Student: The target is a DUF4252 domain-containing protein, with this sequence: MKRIATIFFCFFVLSSFAQKENFKTFYQSNKDRAEVSLNIPSFFANMFISDEDTDEFGVFLKKSKNYKIMVFNNNMASVQKDFKKFARRNNLKTLVRVKDGKERVTVYFRKTKDRIKEIIVNVHDKSDEMVLLGIKTNLTMDELSAMVEASTKNGSVAVN

The starting design is an 86-residue minibinder: SFPAEYRRSFRRALDSGDLEAALEEMRVMFRVMAEMYREGELDDNEEDLFDQMRIVYRADLPDEELVRGFAQALDDYEEELEEEEE

How does it sit on the target?

Tutor: The structures and each edit's effect are computed by a predictive model, not measured. The binder docks through helices 3 and 4. On helix 3, Glu47, Asp48 and Asp51 pair with target lysines, while Asn45 and Gln52 hydrogen-bond to the target's Lys24 and Asn39, respectively. Further along, the binder's Ile55, Ala59 and Leu61 cover a hydrophobic patch made of target Pro41, Phe43 and Phe44. Glutamates on helix 4 form salt bridges with target Lys24, Lys65, Lys117 and Lys136. This design is our first template, the running best on which each mutant is built.

Student: What does Q52M, in helix 3, do?

Tutor: It scores far below the template and is dropped. Gln52 hydrogen-bonds to target Asn39 and rests against Pro41, whereas the mutant cannot be placed reliably on the target. Methionine has similar length but no amide, which suggests that this site needs a polar tip.

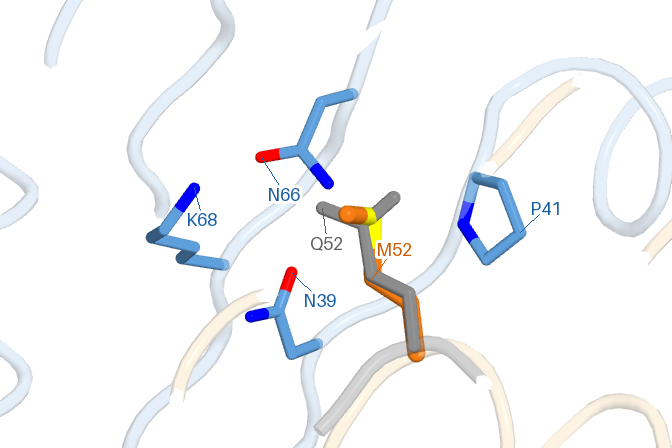
Q52M is shown with the old side chain in gray, the new one in orange, and target Asn39, Pro41, Asn66 and Lys68 in blue. Each close-up shows one of several predicted models, with close polar atoms joined by dashes; some don't hold up in repeat predictions, and the text doesn't count them.

Student: And D51E, next door?

Tutor: This mutant scores above the template and replaces it. Like the aspartate, Glu51 hydrogen-bonds to target Gln28, pairs with Lys31 and lies against Asn39, but it adds a hydrogen bond to Asn39. The extra methylene probably supplies the reach. Meanwhile, binder Gln52 moves its hydrogen bond from target Asn39 to Asn66, and binder Asp76 loses its bond to target Ser42.

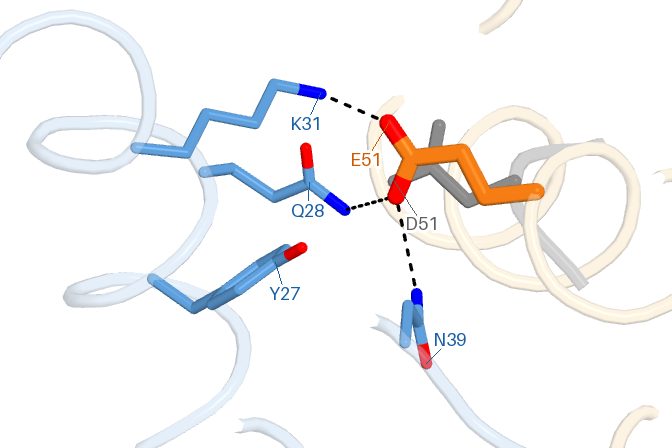
D51E is shown with target Tyr27, Gln28, Lys31 and Asn39.

Student: What about D44I, earlier in that helix?

Tutor: It scores far above the template, so D51E and D44I both carry forward. Asp44 only grazes target Lys24 and Gln28, while Ile44 settles against Thr25 and Gln28. Polar residues have carbon surfaces too, and a branched hydrophobic side chain plausibly covers them better than a carboxylate. Elsewhere, binder Tyr37 gains a hydrogen bond to target Lys31, binder Arg68 meets target Phe43, and binder Glu80 trades its salt bridge with target Lys136 for packing.

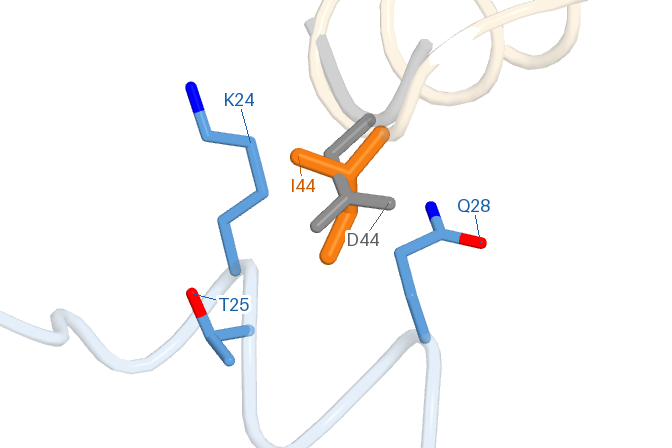
D44I appears beside target Lys24, Thr25 and Gln28.

Student: How does N45P fare?

Tutor: It scores far below the template. Asn45 hydrogen-bonds to target Lys24, and with proline there is no dependable docking to inspect. Proline cannot make that side-chain bond and has no backbone NH, so it may both remove a contact and disturb helix 3.

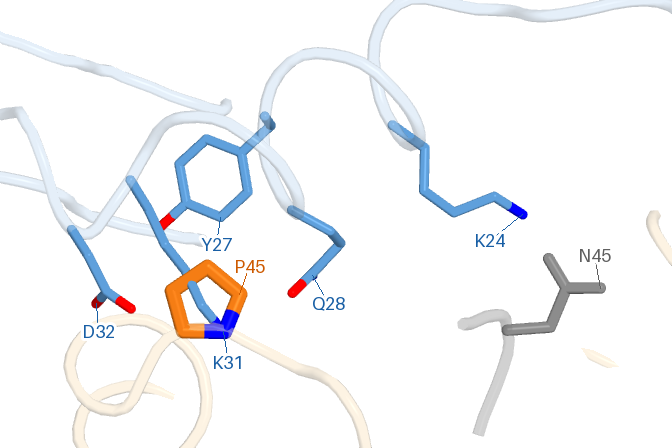
N45P is laid onto the earlier design's pose, with target Lys24, Tyr27, Gln28, Lys31 and Asp32.

Student: What happens with R68A, in helix 4?

Tutor: The mutant scores far below the template, so arginine stays. Arg68 lies against target Phe43, and the alanine version finds no convincing position. Arginine's long chain and flat guanidinium suit an aromatic ring, which a methyl group probably cannot reach.

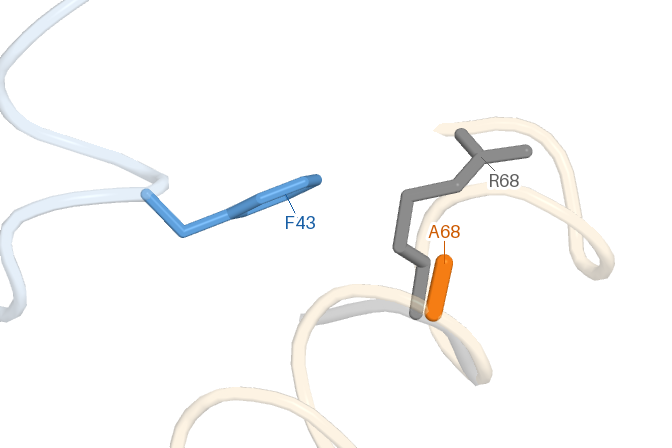
R68A is overlaid on the earlier design's pose beside target Phe43.

Student: And V56I, back in helix 3?

Tutor: It scores about level with the template and is not kept. Val56 skims target Pro41 and Ile56 makes fuller contact, but binder Gln72 loses its packing against target Phe43. The gain and loss may cancel.

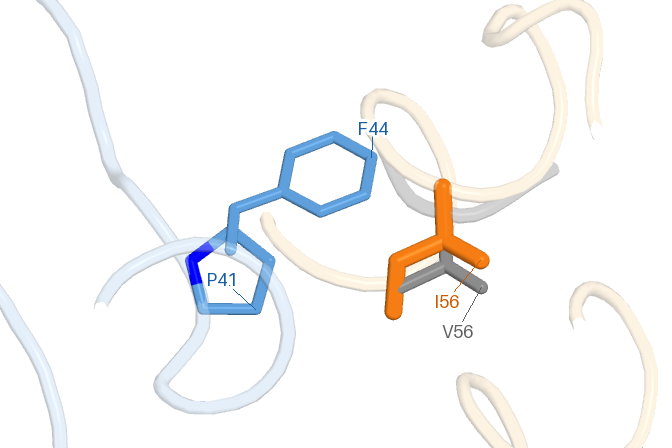
V56I is shown with target Pro41 and Phe44.

Student: What does E51S do?

Tutor: That edit scores far below the template. Ser51 still touches and hydrogen-bonds to target Asn39, but loses the glutamate's bond to Gln28 and salt bridge with Lys31. Binder Arg68 also leaves target Phe43, and gains elsewhere, including a backbone hydrogen bond between binder Asp48 and target Asn39, do not compensate. Taken with aspartate, serine suggests that position 51 needs both charge and length.

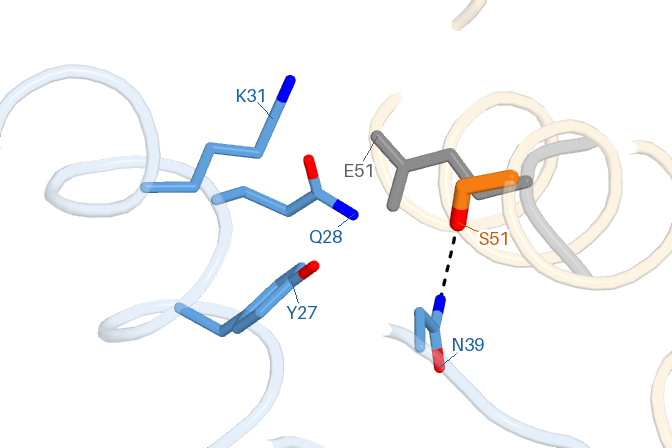
E51S appears among target Tyr27, Gln28, Lys31 and Asn39.

Student: How about E65Q, in helix 4?

Tutor: The two score about the same, and the template stands. Either side chain only brushes target Phe43 and Met47, so the charge here seems to matter little. Binder Asp76 gains contact with target Lys65, while binder Tyr37 loses its bond to target Lys31.

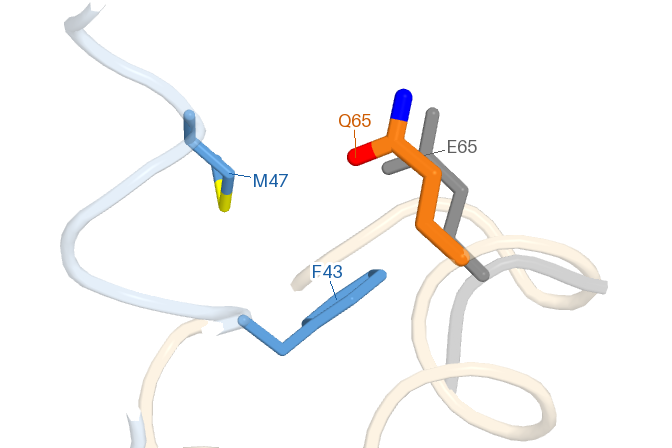
E65Q is shown near target Phe43 and Met47.

Student: And A21L, in helix 2?

Tutor: It scores on a par with the template and is left behind. Neither alanine nor leucine touches the target consistently, so the added bulk presumably has nothing to offer the interface.

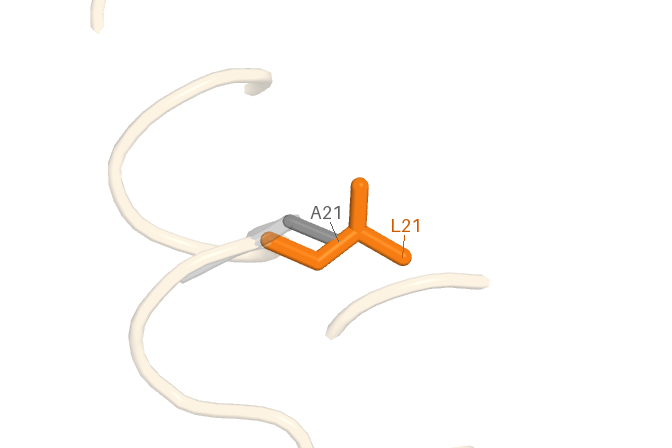
A21L is shown with no target residue close enough to draw.

Student: What comes of N45H?

Tutor: This mutant scores below the template. His45 keeps the asparagine's hydrogen bond to target Lys24, but that lysine gains a salt bridge with binder Asp48 and loses one with binder Glu84. The bond from binder Tyr37 to target Lys31 also goes. The bulkier ring may unsettle the surrounding network even while making the same bond.

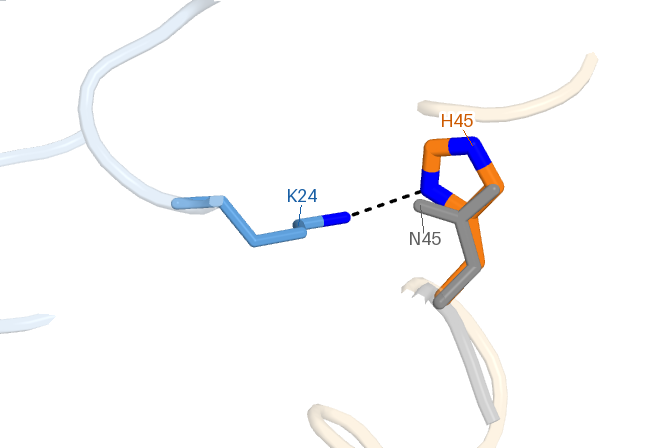
N45H is shown beside target Lys24.

Student: What about Q52N?

Tutor: It scores below the template. Gln52 lies against target Asn39, Pro41 and Asn66, hydrogen-bonding to Asn66. The shorter Asn52 keeps the Pro41 contact but bonds to Asn39 instead, and binder Asp48 loses its own bond to that target residue, among other shifts. An amide alone seems insufficient without glutamine's reach.

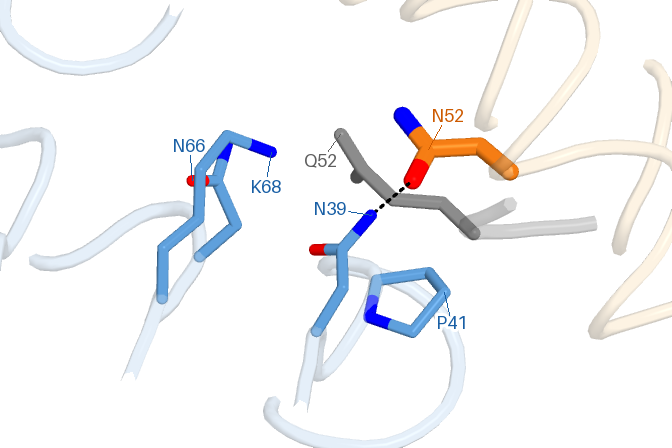
Q52N appears with target Asn39, Pro41, Asn66 and Lys68.

Student: And E47Q, also in helix 3?

Tutor: There is little change, so the template stays. Glu47 rests on target Gln28, whereas Gln47 only skirts Gln28 and Lys31. Binder Ile44 shifts from target Thr25 and Gln28 to Lys24, and binder Arg68 comes off target Phe43. Since those contacts can go without a clear cost, they may not fully explain the D44I and R68A outcomes.

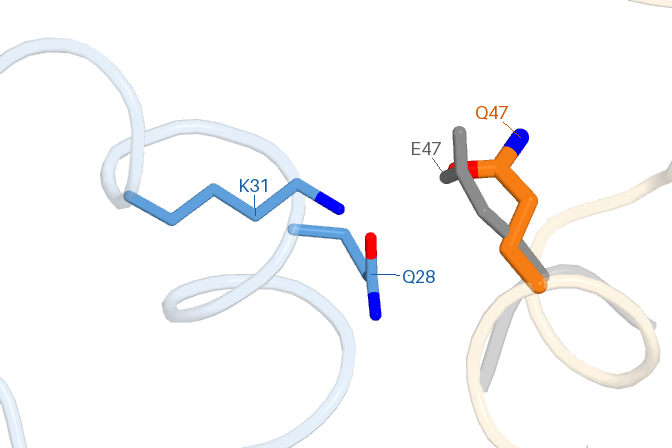
E47Q is shown with target Gln28 and Lys31.

Student: What does E86Q do, at the binder's C-terminus?

Tutor: It scores about even with the template and is not adopted. Glu86 hardly reaches target Lys113, and Gln86 has no lasting contact, so there is probably little to lose. Binder Gln52 also switches its hydrogen bond from target Asn66 to Asn39, suggesting that the Asn66 bond alone does not explain glutamine's advantage there.

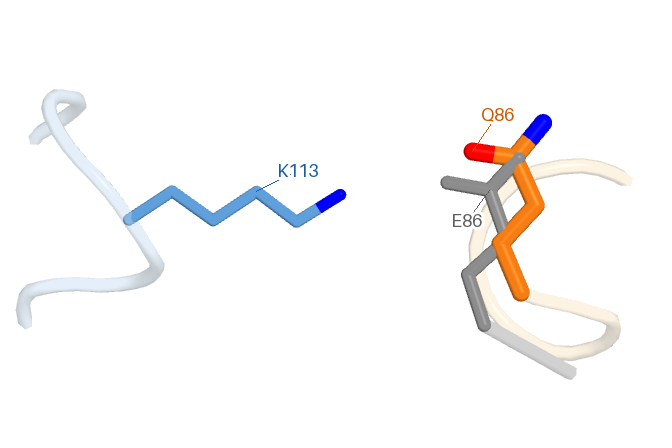
E86Q is shown near target Lys113.

Student: How does Q72N, in helix 4, compare?

Tutor: It scores below the template. Gln72 leans on target Phe43, while Asn72 makes only glancing contact with Ser42 and Phe43. Binder Leu61 gains packing against target Phe43 and Phe44, but binder Tyr37 and Glu83 lose their links to target Lys31 and Lys136, respectively. Shorter reach is a plausible cause, although V56I loses the same Gln72 contact without a clear penalty.

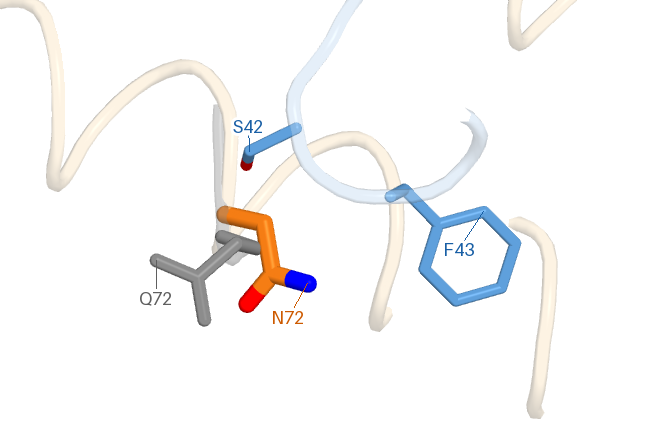
Q72N appears beside target Ser42 and Phe43.

Student: And Q52M on the current template?

Tutor: The mutant scores far below it. Gln52 here touches target Asn39 and Pro41 and hydrogen-bonds to Asn66, while methionine again leaves the binder without a trustworthy placement. The same outcome in two backgrounds supports the inference that this position needs a polar group.

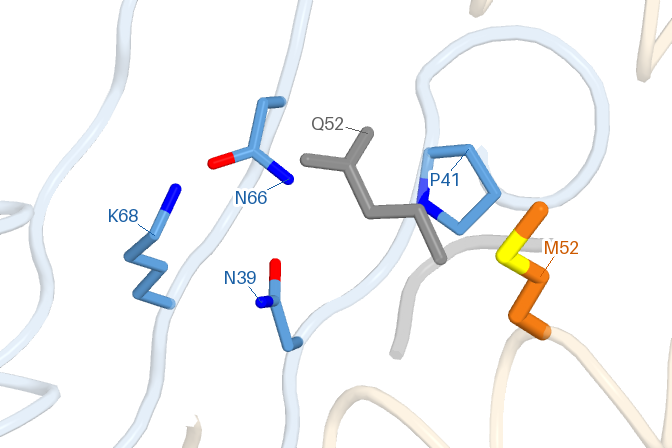
Q52M is laid onto the earlier design's pose, with target Asn39, Pro41, Asn66 and Lys68.

Student: Which design is best overall?

Tutor: The one carrying D44I and D51E, which scores far above the start and has a confidently predicted interface. Its sequence is: SFPAEYRRSFRRALDSGDLEAALEEMRVMFRVMAEMYREGELDINEEDLFEQMRIVYRADLPDEELVRGFAQALDDYEEELEEEEE

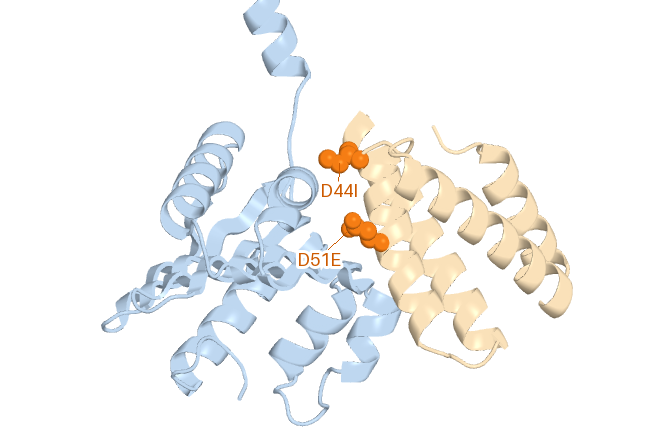
The whole final complex shows the target in pale blue, the binder in pale orange, and the side chains changed by D44I and D51E as orange spheres.

Student: So what does this target want from a binder?

Tutor: On helix 3, the predictions favor a hydrophobic isoleucine at 44 near target Thr25 and Gln28, and a compact asparagine at 45 for target Lys24. They favor a long acid at 51, spanning target Gln28, Lys31 and Asn39, and a long amide at 52, between target Asn39 and Asn66. On helix 4, they favor side chains long enough to reach target Phe43, namely Arg68 and Gln72.

The modelled interface also uses binder Ile55, Ala59 and Leu61 against the target's hydrophobic surface, and binder Asp48, Glu79, Glu80, Glu83 and Glu84 against its lysines, although no edit tests these. Edits at binder positions 21, 47, 56, 65 and 86 make little difference. The predictions argue against proline or histidine at 45, methionine at 52, and shorter side chains at 51, 52, 68 and 72.